# Mutating a nanobody against Colwellia acyl-CoA thioesterase

Target, acyl-CoA thioesterase from Colwellia (possibly a single domain): MKLPTVKETIQIRYADLDPLDHVSNAVYGQYFELGRIAWYEAILKEQPDTVIPTTVVAKMTIDYILEIRLGDMVNVVTSCSKKGHKSFELTQLLFSNGKLATRSTVIMVGFNKETRKTCVPLIGWQPSDPM

Starting nanobody, numbered sequentially along the chain: QVQLVESGGGLVQAGGSLRLSCGASGTSSIFDTMGWYRQASGKQRELVASIHSIGIIVYADSVKGRFTISRDNAKNTVYLQMNSLKPEDTAVYYCKAARQDGVGGVKYWGQGTQVTVSS

Modelled complex:
């Protein structure tokens, strides 16, 4: 099975803005998290029998390209670009008014709460098609 | 051995409510996924609702807004609150639980409980 590429609309809130009327850097992680939630939902709707263990963010790299302002039409696009042994890499893109505004690479690690050890996530799945 | 036991099924008039429970015995482990499936006579089993350790809940479109899934990890129990029941909700409801076991996913099914909604 190929992992999906999923687009999710982000509602920019007044509380998200810094004093320069741009989305605060501290908030971008929340937008990316909403994108990951939508991405997991798409997987589980397609294949409800998929077993997804707890996953944790091990590394996040964010490239800020364009500012985001209140009133922008913002979408996060989430895709799995690589799979490792007990990890997978997500590429997450924020588009503002159709233009690429932010790029993130996120390393997710499967985690078994009971054994407190890493585990293989997303068994039977392959990386997404290239974006 | 792990056993899932459903309860709370029965006969109810349309518009009524039922609450299904499914307790897991034979394990203290927390499952990565717990959920409810249903099978109406002559039809394929379909997902009703699932709740996942990653914090995600999935509902079938036909039950959104009427059914609520929840879990109590301390009791190893999953619940399905069914409101505004319709005759088309009539089915055998099955509990499912699953977890990673280090080599792959392991799945468990309950025996099922009948829900019958009369008009």
């Amino acid at each position: 099975m190929k992992l999906p590429t999923v687009k999710e609309t982000i509602q920019i809130r007044y509380a998200d803005l810094d004093p320069l009327d741009h989305v605060s850097n501290a908030v971008y992680g929340q937008y990316f998290e909403l994108g990951r939630i939508a991405w997991y939902e798409a997987i589980l709707k397609e294949q409800p029998d998929t077993v997804i263990p707890t996953t944790v963010v091990a590394k996040m790299t964010i490239d800020y390209i364009l500012e985001i302002r209140l009133g922008d039409m913002v979408n996060v696009v989430t895709s799995c670009s690589k799979k490792g042994h007990k990890s997978f890499e997500l590429t997450q893109l924020l588009f503002s008014n159709g233009k690429l505004a932010t790029r993130s690479t996120v390393i997710m690690v499967g985690f078994n709460k009971e054994t407190r050890k890493t585990c293989v996530p997303l068994i039977g799945w392959q990386p997404s098609d290239p974006m | 051995q792990v056993q899932l036991v459903e309860s709370g099924g029965g006969l109810v008039q349309a518009g009524g409510s039922l609450r299904l429970s499914c307790g897991a015995s034979g394990t203290s482990s927390i499952f990565d996924t717990m959920g409810w499936y249903r099978q109406a006579s002559g039809k394929q089993r379909e997902l009703v609702a699932s709740i996942h350790s990653i914090g995600i809940i999935v509902y079938a479109d036909s039950v959104k807004g009427r059914f609520t899934i929840s879990r109590d990890n301390a009791k190893n129990t999953v619940y399905l609150q069914m409101n505004s029941l319709k005759p088309e909700d009539t089915a055998v409801y099955y509990c499912k639980a699953a977890r990673q076991d280090g080599v792959g996913g392991v799945k468990y099914w309950g025996q099922g409980t009948q829900v019958t909604v009369s008009s």

All structures and binding outcomes here are computed predictions, not measurements.

## 1. S29F and T33I

Together, S29F and T33I are predicted to weaken binding greatly. In the binder's CDR1, Ser29 had hydrogen-bonded to target Glu114, which phenylalanine's side chain cannot do, while Thr33 only grazed target Thr50. No reliable pose emerges, so the cause is uncertain. The starting design remains the template.

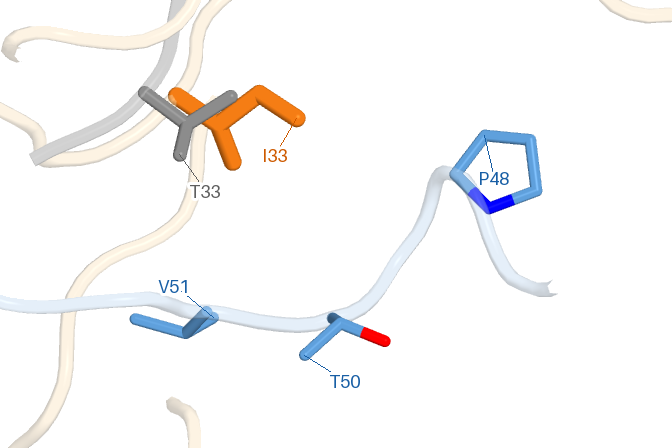
T33I near target Pro48, Thr50 and Val51, with the old side chain gray, the new one orange and target residues blue. Only one of the repeated predictions is pictured each time, with dashes for its possible hydrogen bonds; the description keeps to bonds found in a majority of the models.

## 2. H52Y and V58W

The CDR2 mutations H52Y and V58W are expected to reduce affinity. Tyr52 keeps histidine's contact with target Leu44, reaches Ile52 and hydrogen-bonds to the Pro48 backbone. Trp58, however, trades valine's contacts with target Leu44 and Lys45 for Pro48, perhaps because it is too bulky. Neither is kept.

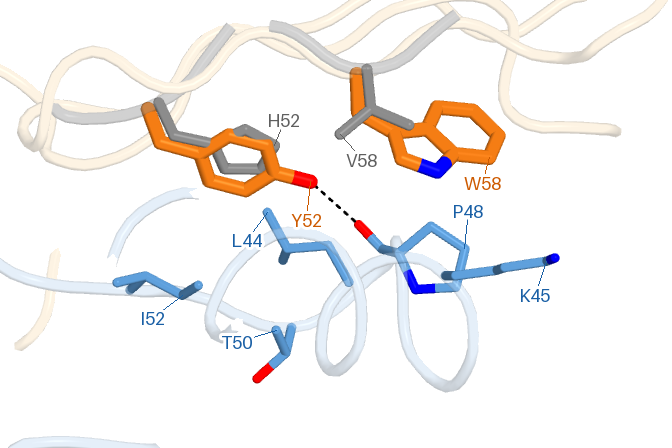
H52Y and V58W beside target Leu44, Lys45, Pro48, Thr50 and Ile52.

## 3. S29I and G105S

S29I with G105S is predicted to be neutral. Ile29 gives up the hydrogen bond to target Glu114, while Ser105 in CDR3 meets target Val51 more closely than glycine did. These effects may cancel, and the template stays.

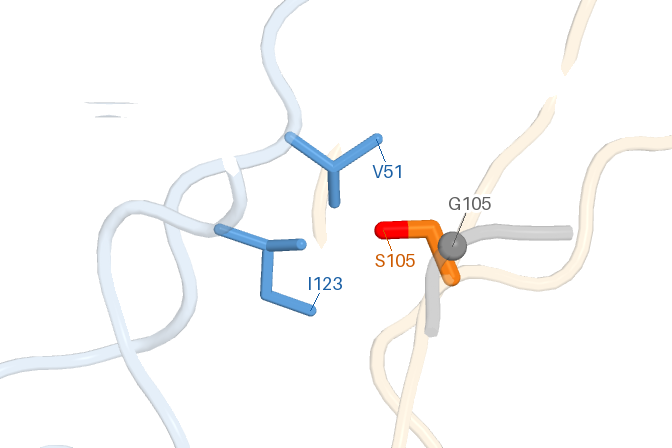
G105S near target Val51 and Ile123.

## 4. V58I and V103E

V58I and V103E are expected to enhance affinity. Ile58 preserves valine's contacts with target Leu44 and Lys45. In CDR3, Val103 had no stable partner, but Glu103 hydrogen-bonds to target His85, and the backbones of binder Gln100 and Gly102 now bond to target Asn112 and Val120, respectively. This anchoring plausibly explains the gain, though the mutations are not separated. Both enter the template.

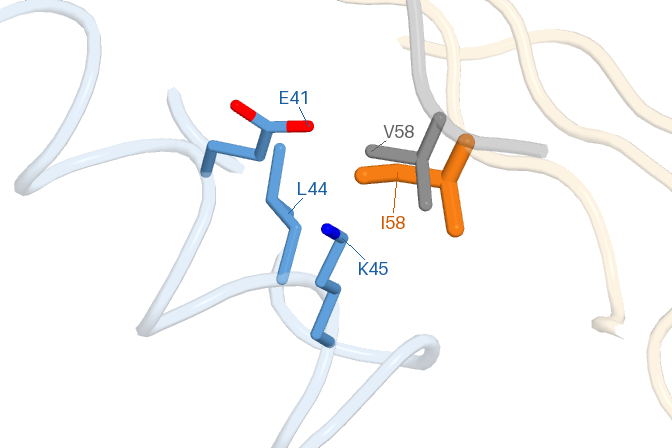
V58I beside target Glu41, Leu44 and Lys45.

## 5. I58Y and K96N

For I58Y with K96N, the predicted effect is strongly negative. An aromatic ring replaces the isoleucine that lay against target Leu44 and Lys45, and neutral asparagine cannot reproduce the salt bridge from CDR3 Lys96 to target Asp49. With no dependable pose, either could be responsible, and both are dropped.

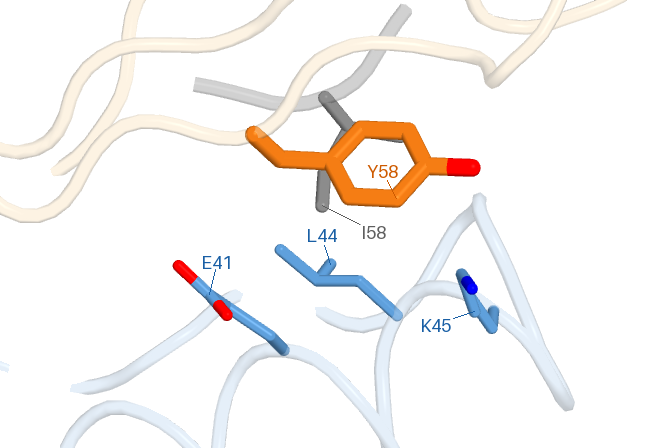
I58Y near target Glu41, Leu44 and Lys45.

## 6. I30T and G105I

I30T and G105I are predicted to strengthen binding. In CDR1, Thr30 hydrogen-bonds through both side chain and backbone to target Glu114, which isoleucine only brushed. Ile105 supplies the nonpolar surface glycine lacked and rests against target Val51, while binder Lys107 gains a salt bridge to target Asp49. This design becomes the template.

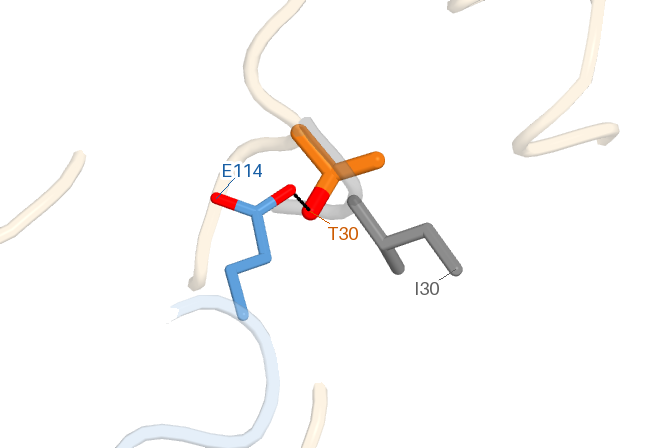
I30T beside target Glu114.

## 7. K96A and I105P

The pair K96A and I105P is expected to hurt considerably. Ala96 loses the salt bridge to target Asp49. Pro105 still contacts target Val51, but its rigid backbone may distort CDR3, and the bond between binder Thr30's backbone and target Glu114 also disappears. The template is unchanged.

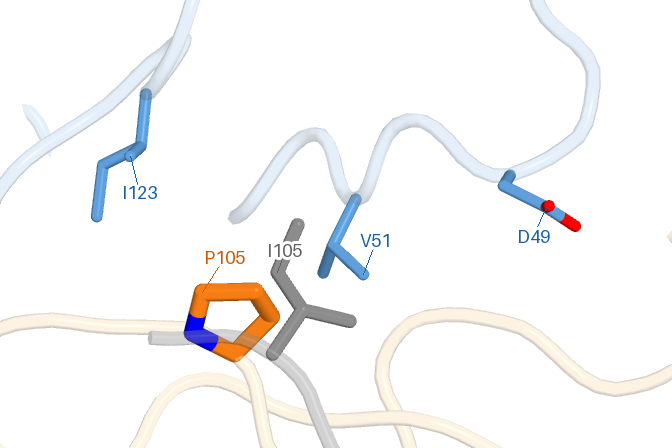
I105P near target Asp49, Val51 and Ile123.

## 8. T33V and H52Q

T33V with H52Q is predicted to be beneficial. Val33 sits against target Val51, which threonine only skimmed. Gln52 retains the target Leu44 contact, adds Ile52 and hydrogen-bonds to the backbones of Thr50 and Ile52; its flexible amide seems well suited to this loop. The pose shifts, and binder Thr27 and Ser29 take over from Thr30 in bonding to target Glu114. Both mutations are carried forward.

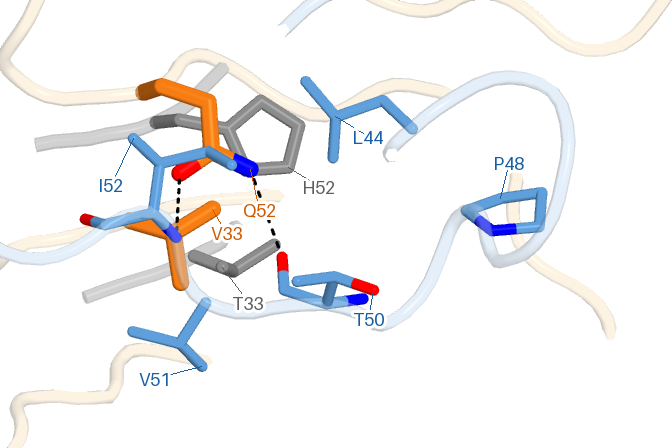
H52Q and T33V beside target Leu44, Pro48, Thr50, Val51 and Ile52.

## 9. T27F and I54L

T27F and I54L are expected to reduce affinity sharply. In CDR1, Phe27 forfeits threonine's hydrogen bond to target Glu114, and Ser29 loses its bond too as the pose moves. In CDR2, Ile54 nestled against target Tyr40 and Ile52, whereas leucine makes only glancing contacts, suggesting that shape matters alongside hydrophobicity. Both are discarded.

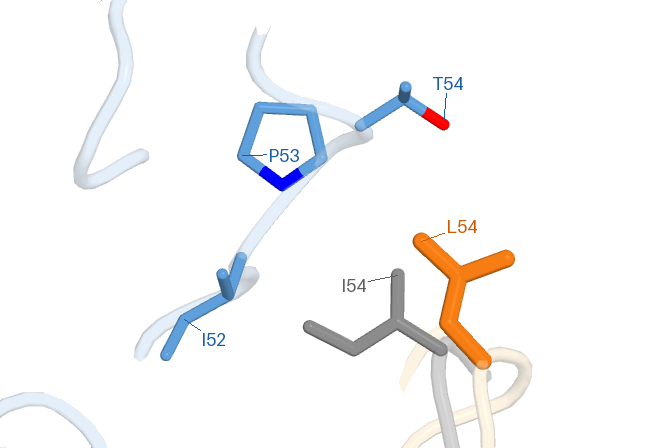
I54L near target Ile52, Pro53 and Thr54, with the old binder laid onto the new pose.

## 10. I54F and A98L

With I54F and A98L, the predicted effect is strongly negative. Phe54 leaves target Tyr40 and Ile52, scarcely reaching Thr54 and Lys113. In CDR3, alanine had brushed target Val51, but nonpolar Leu98 meets charged Asp49. The binder shifts, and new salt bridges apparently cannot offset CDR1's lost bonds to target Glu114. The template stands.

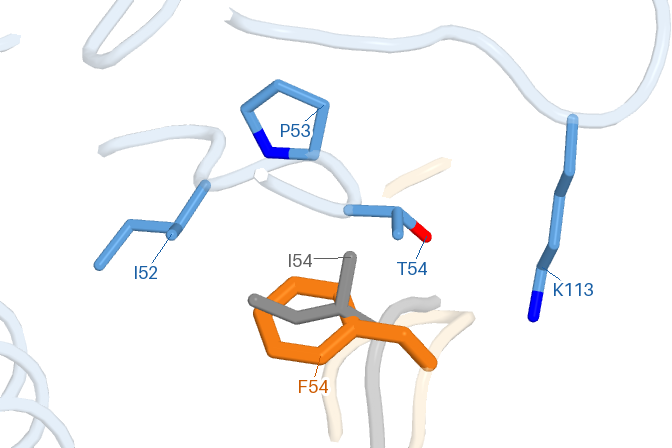
I54F near target Ile52, Pro53, Thr54 and Lys113, with the old binder laid onto the new pose.

## 11. T27I and E103R

T27I plus E103R is predicted to be highly deleterious. Ile27 lacks the hydroxyl that bonded to target Glu114. Arg103 loses glutamate's bond to target His85, and its positive charge may be unwelcome near Lys86. Binder Asp101 also releases target Asn112. Neither mutation is retained.

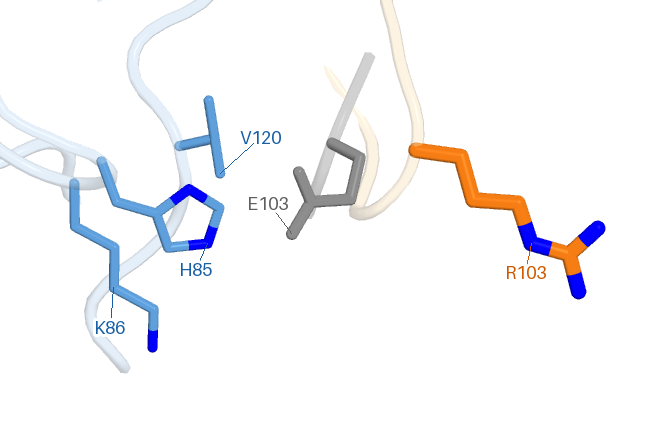
E103R near target His85, Lys86 and Val120.

## 12. T30G and E103L

T30G and E103L are predicted to weaken binding. Thr30 now only grazes target Lys113, so glycine removes little direct contact. The likelier cost is Leu103, which exchanges the hydrogen bond to target His85 for faint contact with Val120 and Ile123. The template is kept.

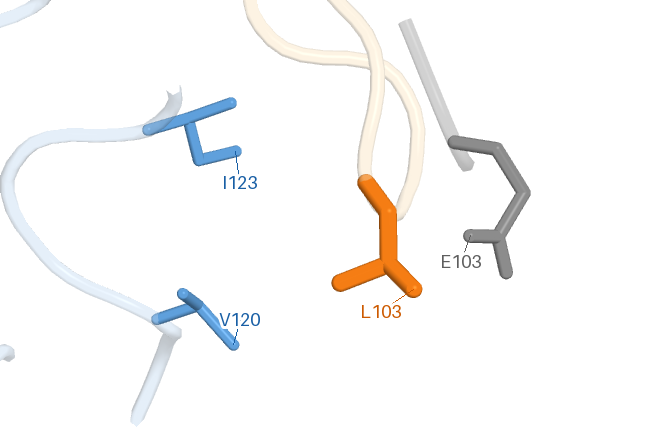
E103L near target Val120 and Ile123, with the old binder laid onto the new pose.

## 13. Q100T and G104P

In CDR3, Q100T and G104P are expected to hurt badly. The shorter Thr100 keeps its backbone bond to target Asn112 but loses glutamine's bond to the Val51 backbone and its contacts with Pro53 and Pro121. Pro104 loses glycine's light contact with target Ile123 and may constrain the loop, as binder Gly102 detaches from target Val120. Both are set aside.

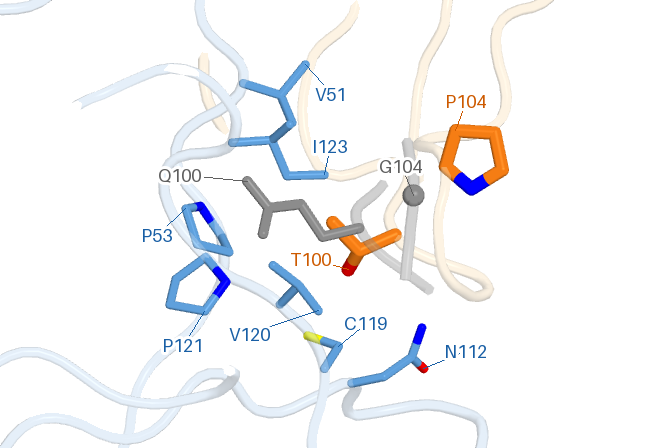
Q100T and G104P near target Val51, Pro53, Asn112, Val120, Pro121 and Ile123.

## 14. I58V and D101V

I58V with D101V is expected to reduce affinity. Val58 still meets target Leu44, so suspicion falls on Val101, which loses aspartate's hydrogen bond to target Asn112. Binder Thr27 and Asp32 also lose bonds to target Glu114 and Thr54, respectively. The template does not change.

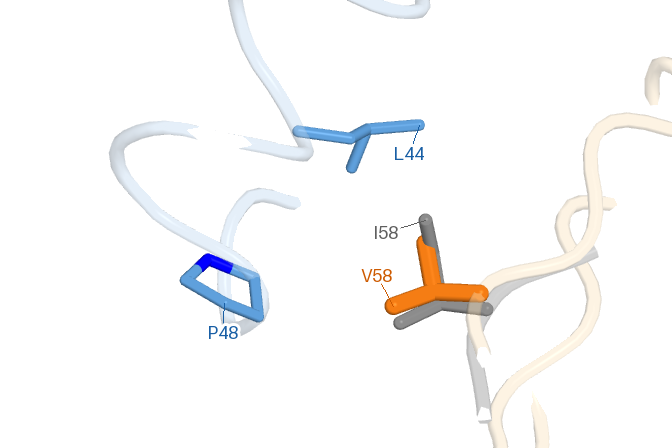
I58V beside target Leu44 and Pro48.

## 15. G102L and E103N

G102L and E103N are predicted to be deleterious. Leu102 loses glycine's backbone pairing with target Val120 and only skims Lys117 and Thr118. Asn103, shorter than glutamate and uncharged, no longer bonds to target His85. A new salt bridge from binder Arg99 to target Glu114 appears insufficient, and neither mutation is adopted.

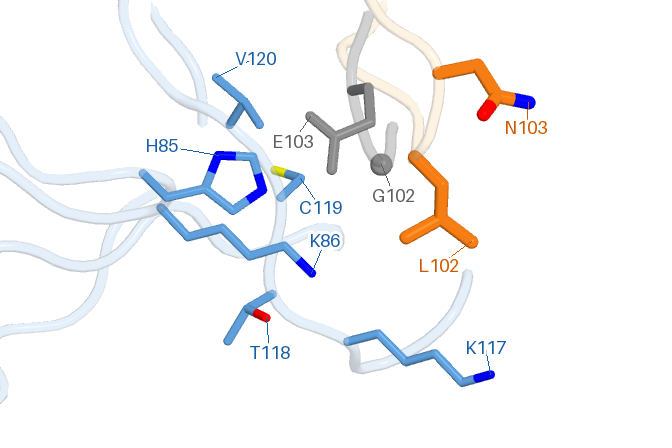
G102L and E103N near target His85, Lys86, Lys117, Thr118 and Val120.

## 16. Q52W and D101E

Q52W and D101E are predicted to weaken binding severely. Tryptophan may be too large where glutamine bonded to the target backbone at Thr50 and Ile52, and glutamate lengthens the side chain that bonded to target Asn112. No trustworthy pose is available to test either explanation, and the template stays.

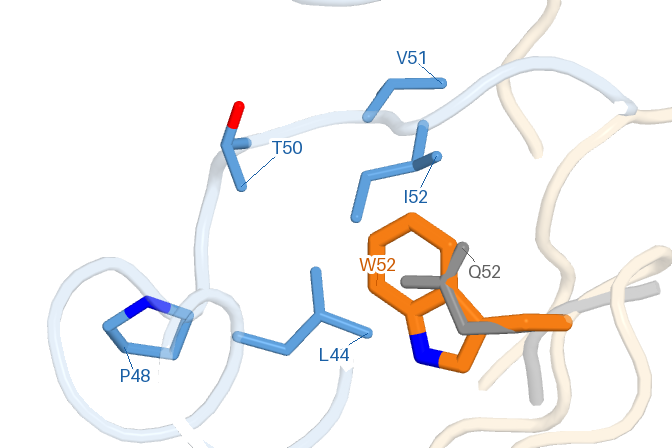
Q52W near target Leu44, Pro48, Thr50, Val51 and Ile52.

## The final design and what the target favors

The best design is the round 8 template, carrying I30T, T33V, H52Q, V58I, V103E and G105I. Its interface is modelled with confidence, and its predicted binding is much stronger than that of the starting design.

Final sequence: QVQLVESGGGLVQAGGSLRLSCGASGTSSTFDVMGWYRQASGKQRELVASIQSIGIIIYADSVKGRFTISRDNAKNTVYLQMNSLKPEDTAVYYCKAARQDGEGIVKYWGQGTQVTVSS

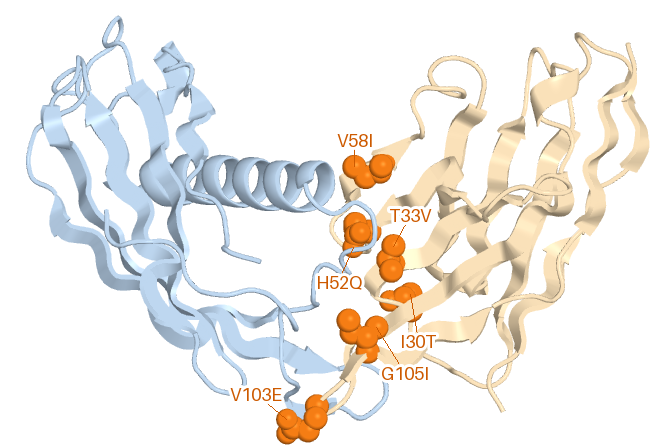
The final complex, with the target pale blue, the binder pale orange and side chains that differ from the start as orange spheres.

The predictions favor aliphatic side chains against the target's nonpolar surface: isoleucines at binder positions 54, 56 and 58 cover the patch formed by target Ile37, Tyr40, Leu44 and Ile52, while binder Val33 and Ile105 meet target Val51. Glutamines at binder positions 52 and 100 reach the target's loop backbone from Thr50 to Ile52. Framework Tyr37 and Leu47 engage target Asp49 and Pro48, respectively.

Elsewhere, the predictions favor hydrogen bonding. Binder Thr27 and Ser29 offer hydroxyls to target Glu114, and binder Asp32 bonds to target Thr54. In CDR3, Asp101, Gly102 and Glu103 pair with target Asn112, Val120 and His85, in that order.

They disfavor aromatics at binder positions 52, 54 and 58, leucine at 54, nonpolar residues at 27 and prolines at 104 or 105. They also disfavor replacing Glu103 or Lys96, although the latter's salt bridge is absent from the final model. Because mutations were always made in pairs, each preference remains an inference.